# Designing a nanobody against a bacterial HIT domain-containing protein

The target is a bacterial HIT domain-containing protein: MTRAADCPLCESDGGVVVWRNAALRVVLPDEPDYPGFCRVIWEDHVAELSDLDAPSRGQLFDAIVVVERVLRAHLACDKVNVASLGNMVAHQHWHVIPRFRDDAHFPQSVWSARQREVAPDVLTARRARAATVGIALRDALDNAFAPRP

The starting binder is a nanobody, numbered sequentially along its chain: QVQLQESGGGLVQPGGSLRLSCAASGFTLGYYTMSWVRQAPGEGREWVSYILGEAGNTYYADSVKGRFTIARDNVKNTLYLLMDSLKSDDTAVYYCARPKDLFAVTVYLDTLGVWGQGTQVTVSS

In silico complex, binder last:
Amino acid sequence: MTRAADCPLCESDGGVVVWRNAALRVVLPDEPDYPGFCRVIWEDHVAELSDLDAPSRGQLFDAIVVVERVLRAHLACDKVNVASLGNMVAHQHWHVIPRFRDDAHFPQSVWSARQREVAPDVLTARRARAATVGIALRDALDNAFAPRP
Amino acid sequence: QVQLQESGGGLVQPGGSLRLSCAASGFTLGYYTMSWVRQAPGEGREWVSYILGEAGNTYYADSVKGRFTIARDNVKNTLYLLMDSLKSDDTAVYYCARPKDLFAVTVYLDTLGVWGQGTQVTVSS
Repeated sequence: MTRAADCPLCESDGGVVVWRNAALRVVLPDEPDYPGFCRVIWEDHVAELSDLDAPSRGQLFDAIVVVERVLRAHLACDKVNVASLGNMVAHQHWHVIPRFRDDAHFPQSVWSARQREVAPDVLTARRARAATVGIALRDALDNAFAPRP
Repeated sequence: QVQLQESGGGLVQPGGSLRLSCAASGFTLGYYTMSWVRQAPGEGREWVSYILGEAGNTYYADSVKGRFTIARDNVKNTLYLLMDSLKSDDTAVYYCARPKDLFAVTVYLDTLGVWGQGTQVTVSS
């Protein structure tokens, strides 16, 4: 298991853990404008995607795809953004972000200037729908990564 | 121990300039979305500016656009607010603040979990 000093993803989980195995974890941050926003975080401290071997990259992307499918089905969002940046925290992590055409930043990235204030009743409804996304994610990831008999 | 400490406030005439500093300890400031928030006498807290931890993009309240600049120095682990063309309406206690969550992209006052003690800025003739 590889760890780095002063890496916040080695020192903590990076959010509320929804699901975890030996290789990776899925967390839900507190993002009031983006209910269902998830991160997929590799457990070992690995900086670049190409520093993972092929089976590890396969497992990572399988988890990302499961998360994306759950978000689409559970939230009925218009799009899912999948992004890895890592300029400040190099530890492999991926943002999986449900997007609506009327969300605060659409069509721009969530790292851009806000485009609008989302209507409060719309945002309240999205937050309510997202309240059970953690259960849905856990169930789907358990099924996808279950040991086969 | 996670701490934020502001400095650099003071008395300045209208049209003047100040640089506020916010020294962070116990965490790496560059990993987090960092905010400047101010509170004028008798008023609620008002966000002024923030800088995203992941992407480094900067954002400003309309009342300060073009006059204030948020910046950080990752070597010194310090956040700055460069204030130019100061007006009497800018008189306030200025706080720096950090959210609880790493990589936070939503900046609301009630998501800010770590606050400094504040530094007074007074703009008066």

All structures and binding outcomes here are computed predictions, and none has been measured.

## 1. D101→E + Y108→R

Is the binder with D101→E + Y108→R expected to keep, gain or lose binding to the target?

It is likely to gain binding, and becomes the running best. In CDR3, D101 hydrogen bonds to the backbone of target D30, placing two negative charges close together. The pose shifts, and the longer E101 bonds to target S12 and the G14 backbone instead. R108 trades the tyrosine's contacts with target P32 and D33 for a salt bridge to D30. Better charge matching plausibly helps, though neither mutation is tested alone.

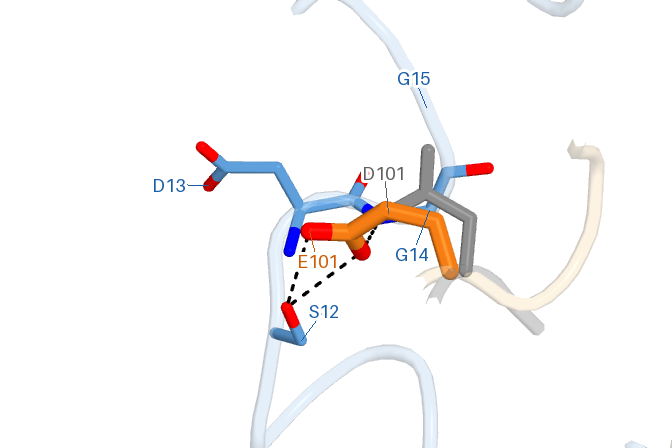
D101→E beside target S12, D13, G14 and G15, with the old binder laid onto the new pose (old side chain gray, new orange, target residues blue). In every panel, a dashed line is a polar contact in that particular model; some don't hold up in repeat predictions, and the text doesn't count them.

## 2. Y31→R + E54→V + N57→M

If the Y31→R + E54→V + N57→M variant were made, would it lose grip on the target?

Yes, its predicted grip loosens greatly, so the running best stays. Binder Y31, in CDR1, rests against target P8, M88 and V89. In CDR2, E54 and N57 hydrogen bond to the target backbone, at N87 and at W111 and S112 respectively. The variant cannot be placed reliably, so the cost of charge on a nonpolar patch, or of lost hydrogen bonds, is only an inference.

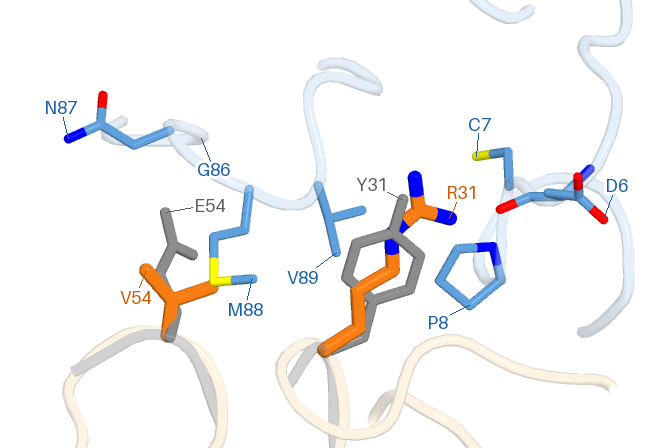
Y31→R + E54→V laid onto the earlier pose, near target P8, N87, M88 and V89.

## 3. Y59→F

True or false: the Y59→F variant binds the target less tightly than the running best does.

False; it is predicted to bind more tightly, and F59 is carried forward. In the running best, this CDR2 tyrosine only grazes target D33, H105 and R114. Without the hydroxyl, the ring settles against target S112 and A113 and the pose shifts. Binder Y31, L52 and E54 regain contacts lost in step 1, with target D6, W111 and L85 respectively, while N57 and E101 each give up a hydrogen bond. The gain may come from this wider reseating.

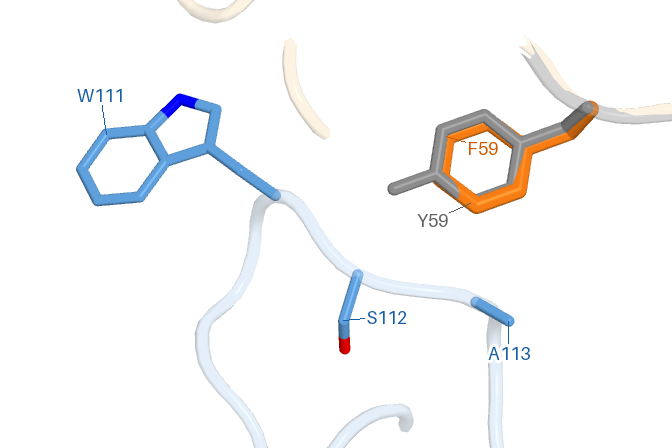
Y59→F beside target W111, S112 and A113, with the old binder laid onto the new pose.

## 4. R108→N

Should we expect R108→N to keep, gain or lose binding?

It is likely to keep about the same binding, and the running best retains R108. In the current pose, this arginine forms a salt bridge with target D33 but also lies near the target's positive R114 and R127. Asparagine makes no lasting contact. Removing an attraction and a repulsion together may roughly cancel.

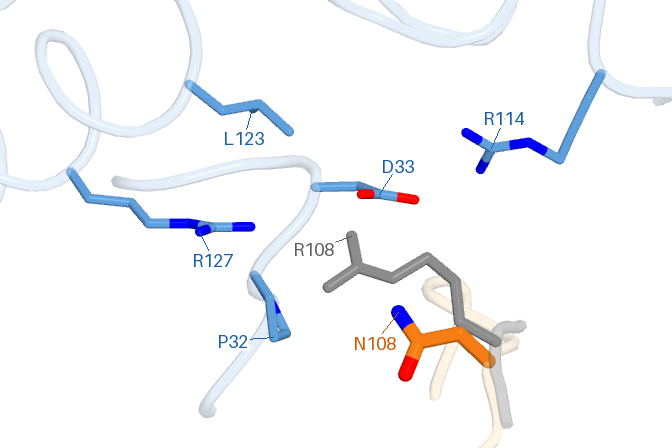
R108→N with target P32, D33, R114, L123 and R127.

## 5. G30→Y + Y31→F + E54→S

Would a binder carrying G30→Y + Y31→F + E54→S lose grip on the target?

Yes, its modeled grip is far looser, and it is set aside. In CDR1, Y30 gains contact with target M88, but F31 loses that contact and lacks the hydroxyl to bond to the target's D6 backbone. The short S54 gives up glutamate's hydrogen bonds to target H93 and H95. These polar losses probably outweigh the added ring, though their shares cannot be separated.

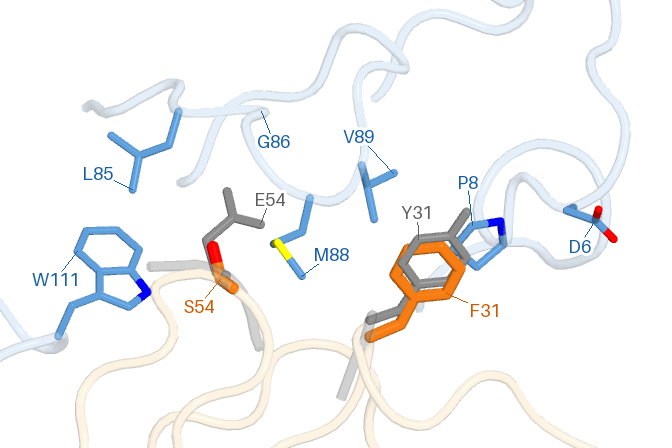
Y31→F + E54→S with target D6, P8, L85, M88, V89 and W111.

## 6. E101→Y

True or false: E101→Y leaves the binder holding less tightly than the running best.

True, it is predicted to bind less tightly, so E101 stays. The glutamate now lies against target P29 and D30, despite sharing the latter's charge. Tyrosine removes that repulsion and touches target G15 and D30, while binder V105 and T106 gain contact with target E31. These changes look favorable, so the contacts do not explain the loss.

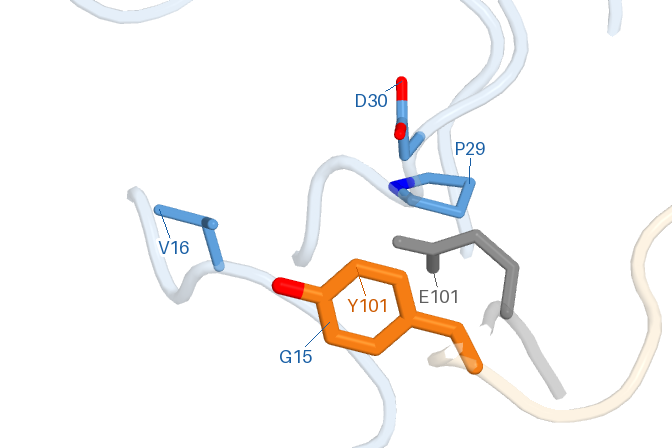
E101→Y with target G15, V16, P29 and D30.

## 7. F59→Y + E101→D + F103→L

Is the F59→Y + E101→D + F103→L variant expected to keep, gain or lose binding?

It is likely to lose a great deal, and the running best stands. Two mutations restore starting residues: Y59 hydrogen bonds to the backbone of target W111, and D101 to that of the like-charged D30. In CDR3, L103 keeps the backbone bond to target R39 but loses the ring's contacts with L9 and H95. Step 3 makes Y59 a suspect, but any of the three could contribute.

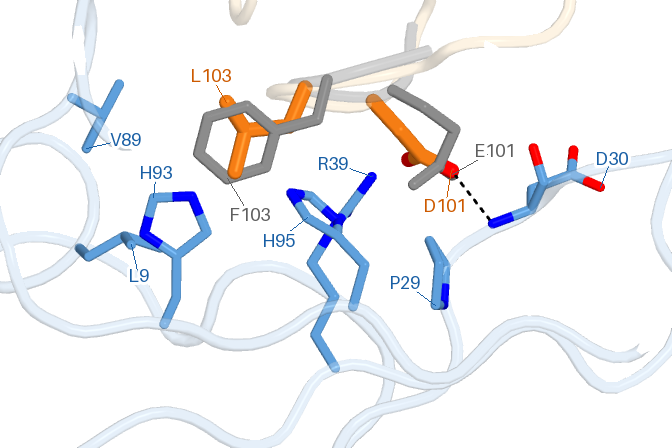
F103→L + E101→D with target L9, D30, R39, H93 and H95.

## 8. E54→L + F59→L + E101→A

If E54→L + F59→L + E101→A were introduced, would the binder's grip loosen?

Yes, it is predicted to loosen sharply, and the mutations are dropped. No dependable pose emerges. Leucine at binder position 54 cannot reproduce the side-chain hydrogen bonds to target H93 and H95, a possible cause shared with step 5. The smaller residues at 59 and 101 may also cover less of the target.

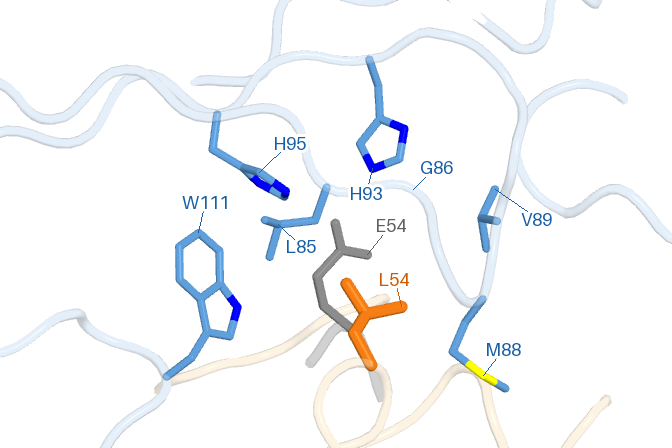
E54→L with target L85, H93, H95 and W111.

## 9. Y31→N + N57→D + R108→I

True or false: the Y31→N + N57→D + R108→I variant binds less tightly than the running best does.

True, its computed binding is weaker, and it is not kept. Binder N31 still meets target P8 and V89 but loses M88 and the bond to the D6 backbone. Position 57 only brushes target W111 either way, and I108 forfeits the salt bridge to target D33. Since losing that bridge makes little difference in step 4, position 31 is a likelier cause.

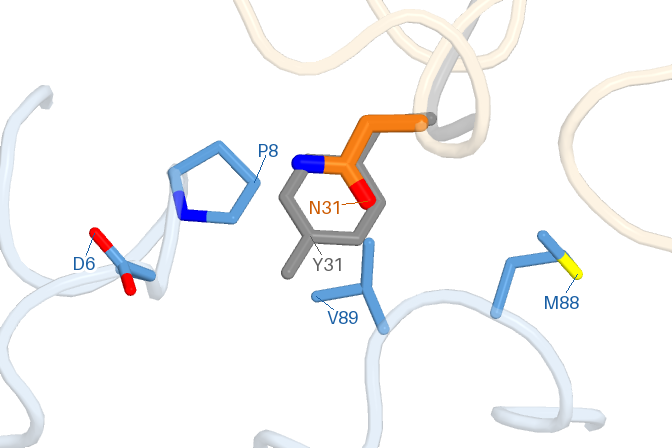
Y31→N with target D6, P8, M88 and V89.

## 10. L52→W

What is expected of L52→W: does it keep, gain or lose binding?

It is likely to lose binding by a wide margin, so L52 remains. This CDR2 leucine leans against target W111. With tryptophan in its place, the modeling finds no convincing arrangement of the complex. The mutation is solely responsible, and a reasonable inference is that the bulky indole does not fit here.

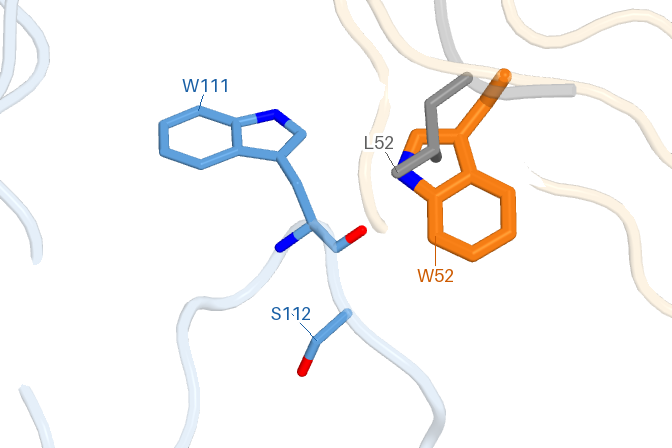
L52→W with target W111 and S112.

## 11. Y31→L + E54→R + F103→Y

Would the Y31→L + E54→R + F103→Y variant lose its grip on the target?

Yes, its predicted grip is much weaker, leaving the running best unchanged. Its pose is too uncertain to read contacts from. R54 reverses the charge of the binder residue that bonds to target H93 and H95. Y103 adds a hydroxyl to a ring already surrounded by target L9, R39, V89 and both histidines. Either could be disruptive, as could losing binder Y31.

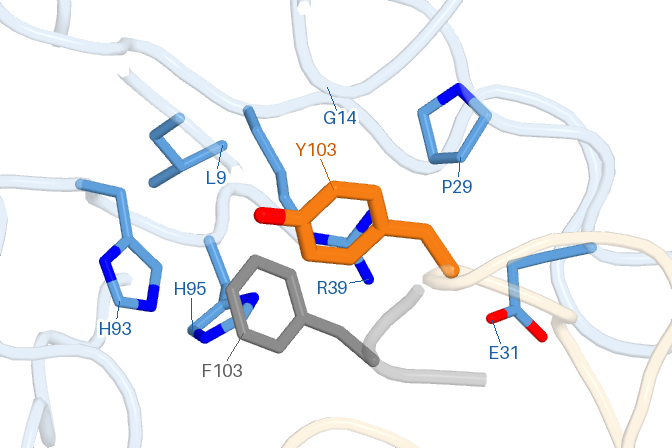
F103→Y laid onto the earlier pose, among target L9, R39, H93 and H95.

## 12. Y31→L + L52→M + E54→F

True or false: Y31→L + L52→M + E54→F gives looser binding than the running best has.

True, predicted binding is far looser, and the variant is discarded. It has no trustworthy pose. The side chains of L31 and F54 cannot make their predecessors' hydrogen bonds to target D6, H93 and H95, which suggests that nonpolar bulk is a poor substitute. The effect of M52 cannot be separated out.

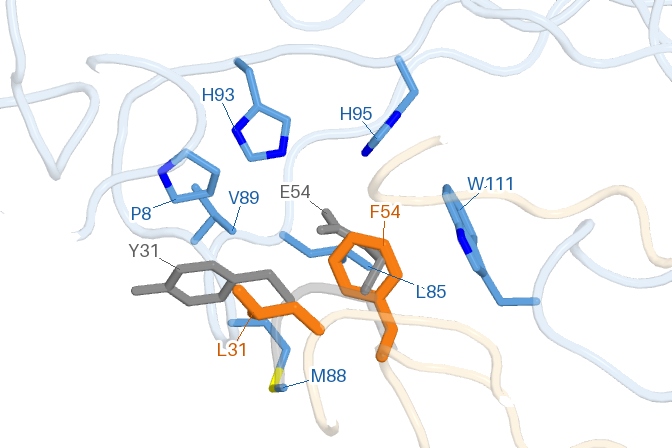
E54→F + Y31→L with target P8, L85, M88, H93 and H95.

## 13. N57→M + A104→H + V105→F

Is N57→M + A104→H + V105→F expected to keep, gain or lose binding?

A large loss is likely, and the running best holds. M57, like asparagine, only skims target W111. In CDR3, H104 adds hydrogen bonds to target E31 and the D30 backbone. F105 keeps valine's contacts with target Y34, F37 and V110 and presses on E31, but loses W111. Binder T106 also loses its bond to the target's D33 backbone. Two larger neighbors may strain the loop, though the contacts hardly explain so large a drop.

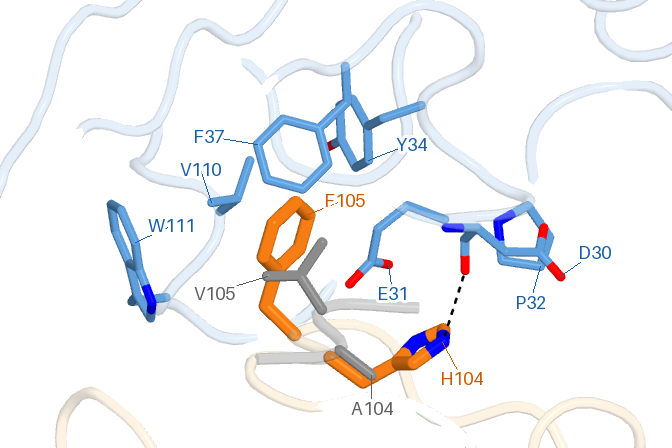
V105→F + A104→H with target D30, E31, Y34, F37, V110 and W111.

## 14. P99→S + F103→L + V105→I

If the P99→S + F103→L + V105→I variant were made, would it lose grip?

No, its grip is predicted to tighten, and it becomes the running best. I105, one carbon larger than valine, keeps target Y34, F37, V110 and W111 and also nestles against E31. L103 touches less than phenylalanine but preserves the backbone bond to target R39. Binder E54 gains a bond to the target's G86 backbone. Position 99 has no stable target contact before or after, though replacing proline could relax CDR3. A snugger fit at 105 is plausible, but no mutation earns the credit alone.

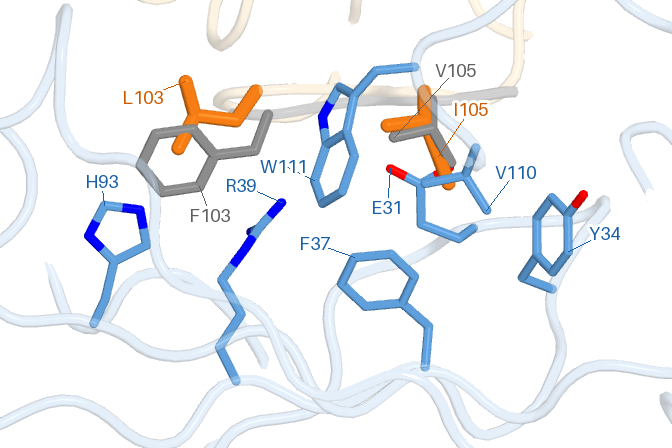
V105→I + F103→L with target E31, Y34, F37, R39, H93, V110 and W111.

## 15. L103→R + T106→L

True or false: the L103→R + T106→L variant binds less tightly than the running best does.

True, it is predicted to bind far less tightly, and neither mutation is kept. The model cannot seat it with confidence. R103 would bring a positive charge near target R39, while L106 lacks the hydroxyl that lets threonine bond to target E31 and the D33 backbone. Either may account for the loss.

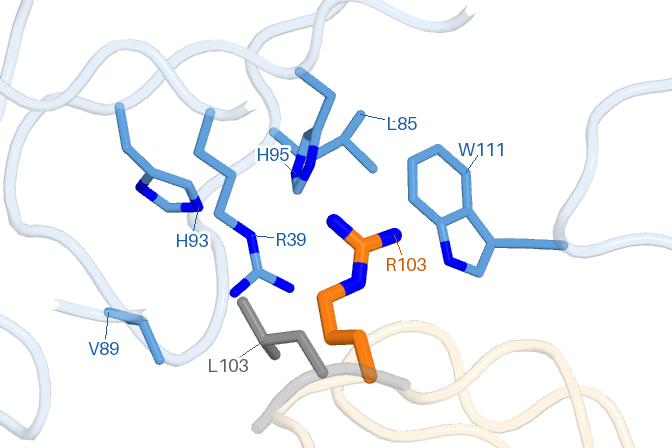
L103→R with target R39, V89, H93 and H95.

## 16. Y31→L

Should Y31→L be expected to keep, gain or lose binding?

It is likely to lose binding, so Y31 stays. Leucine still touches target P8 and M88, but loses V89 and the hydrogen bond to the D6 backbone. Binder L102 also parts from target L9. This single mutation suggests that the site benefits from tyrosine's reach and hydroxyl, consistent with steps 5 and 9.

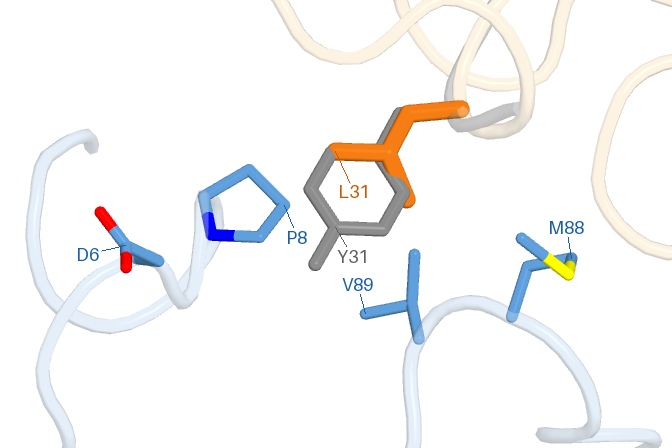
Y31→L with target D6, P8, M88 and V89.

## What the target wants from a binder

The best design comes from step 14. It carries Y59→F + P99→S + D101→E + F103→L + V105→I + Y108→R and is predicted to bind far better than the start, with a confidently modeled interface.

Its sequence is: QVQLQESGGGLVQPGGSLRLSCAASGFTLGYYTMSWVRQAPGEGREWVSYILGEAGNTFYADSVKGRFTIARDNVKNTLYLLMDSLKSDDTAVYYCARSKELLAITVRLDTLGVWGQGTQVTVSS

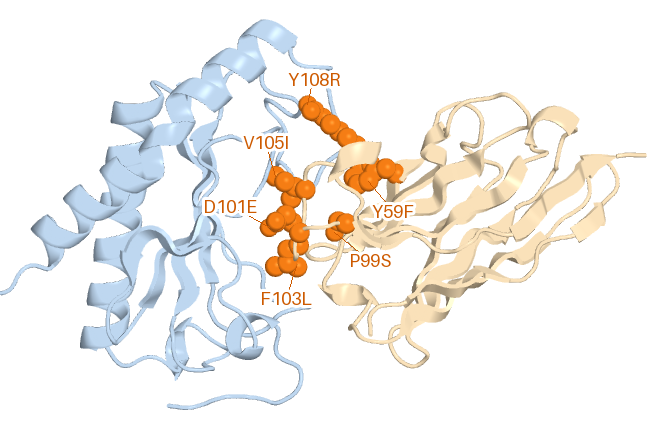
The final complex, with the target pale blue, the binder pale orange and side chains that differ from the start as orange spheres.

In CDR1 and CDR2, the predictions favor tyrosine at 31, spanning the target's D6 backbone and the P8, M88 and V89 patch. They favor leucine at 52 against target W111, phenylalanine at 59 against S112 and A113, and glutamate at 54 to bond with H93 and H95. Every replacement of E54 accompanies a large predicted loss, although always alongside other mutations.

In CDR3, they favor a nonpolar residue at 103, whose backbone bonds to target R39, and a branched aliphatic residue at 105, among target Y34, F37, V110 and W111. Threonine at 106 supplies hydrogen bonds to target E31 and D33. Glutamate fares better than tyrosine at 101, while 108 accepts arginine or asparagine about equally.

The predictions argue against tryptophan at 52 and leucine at 31. Less certainly, because the evidence comes from combined mutations, they discourage positive charge at 103, bulky rings at 104 and 105, and trading the hydrogen bonds at 54 or 106 for nonpolar bulk.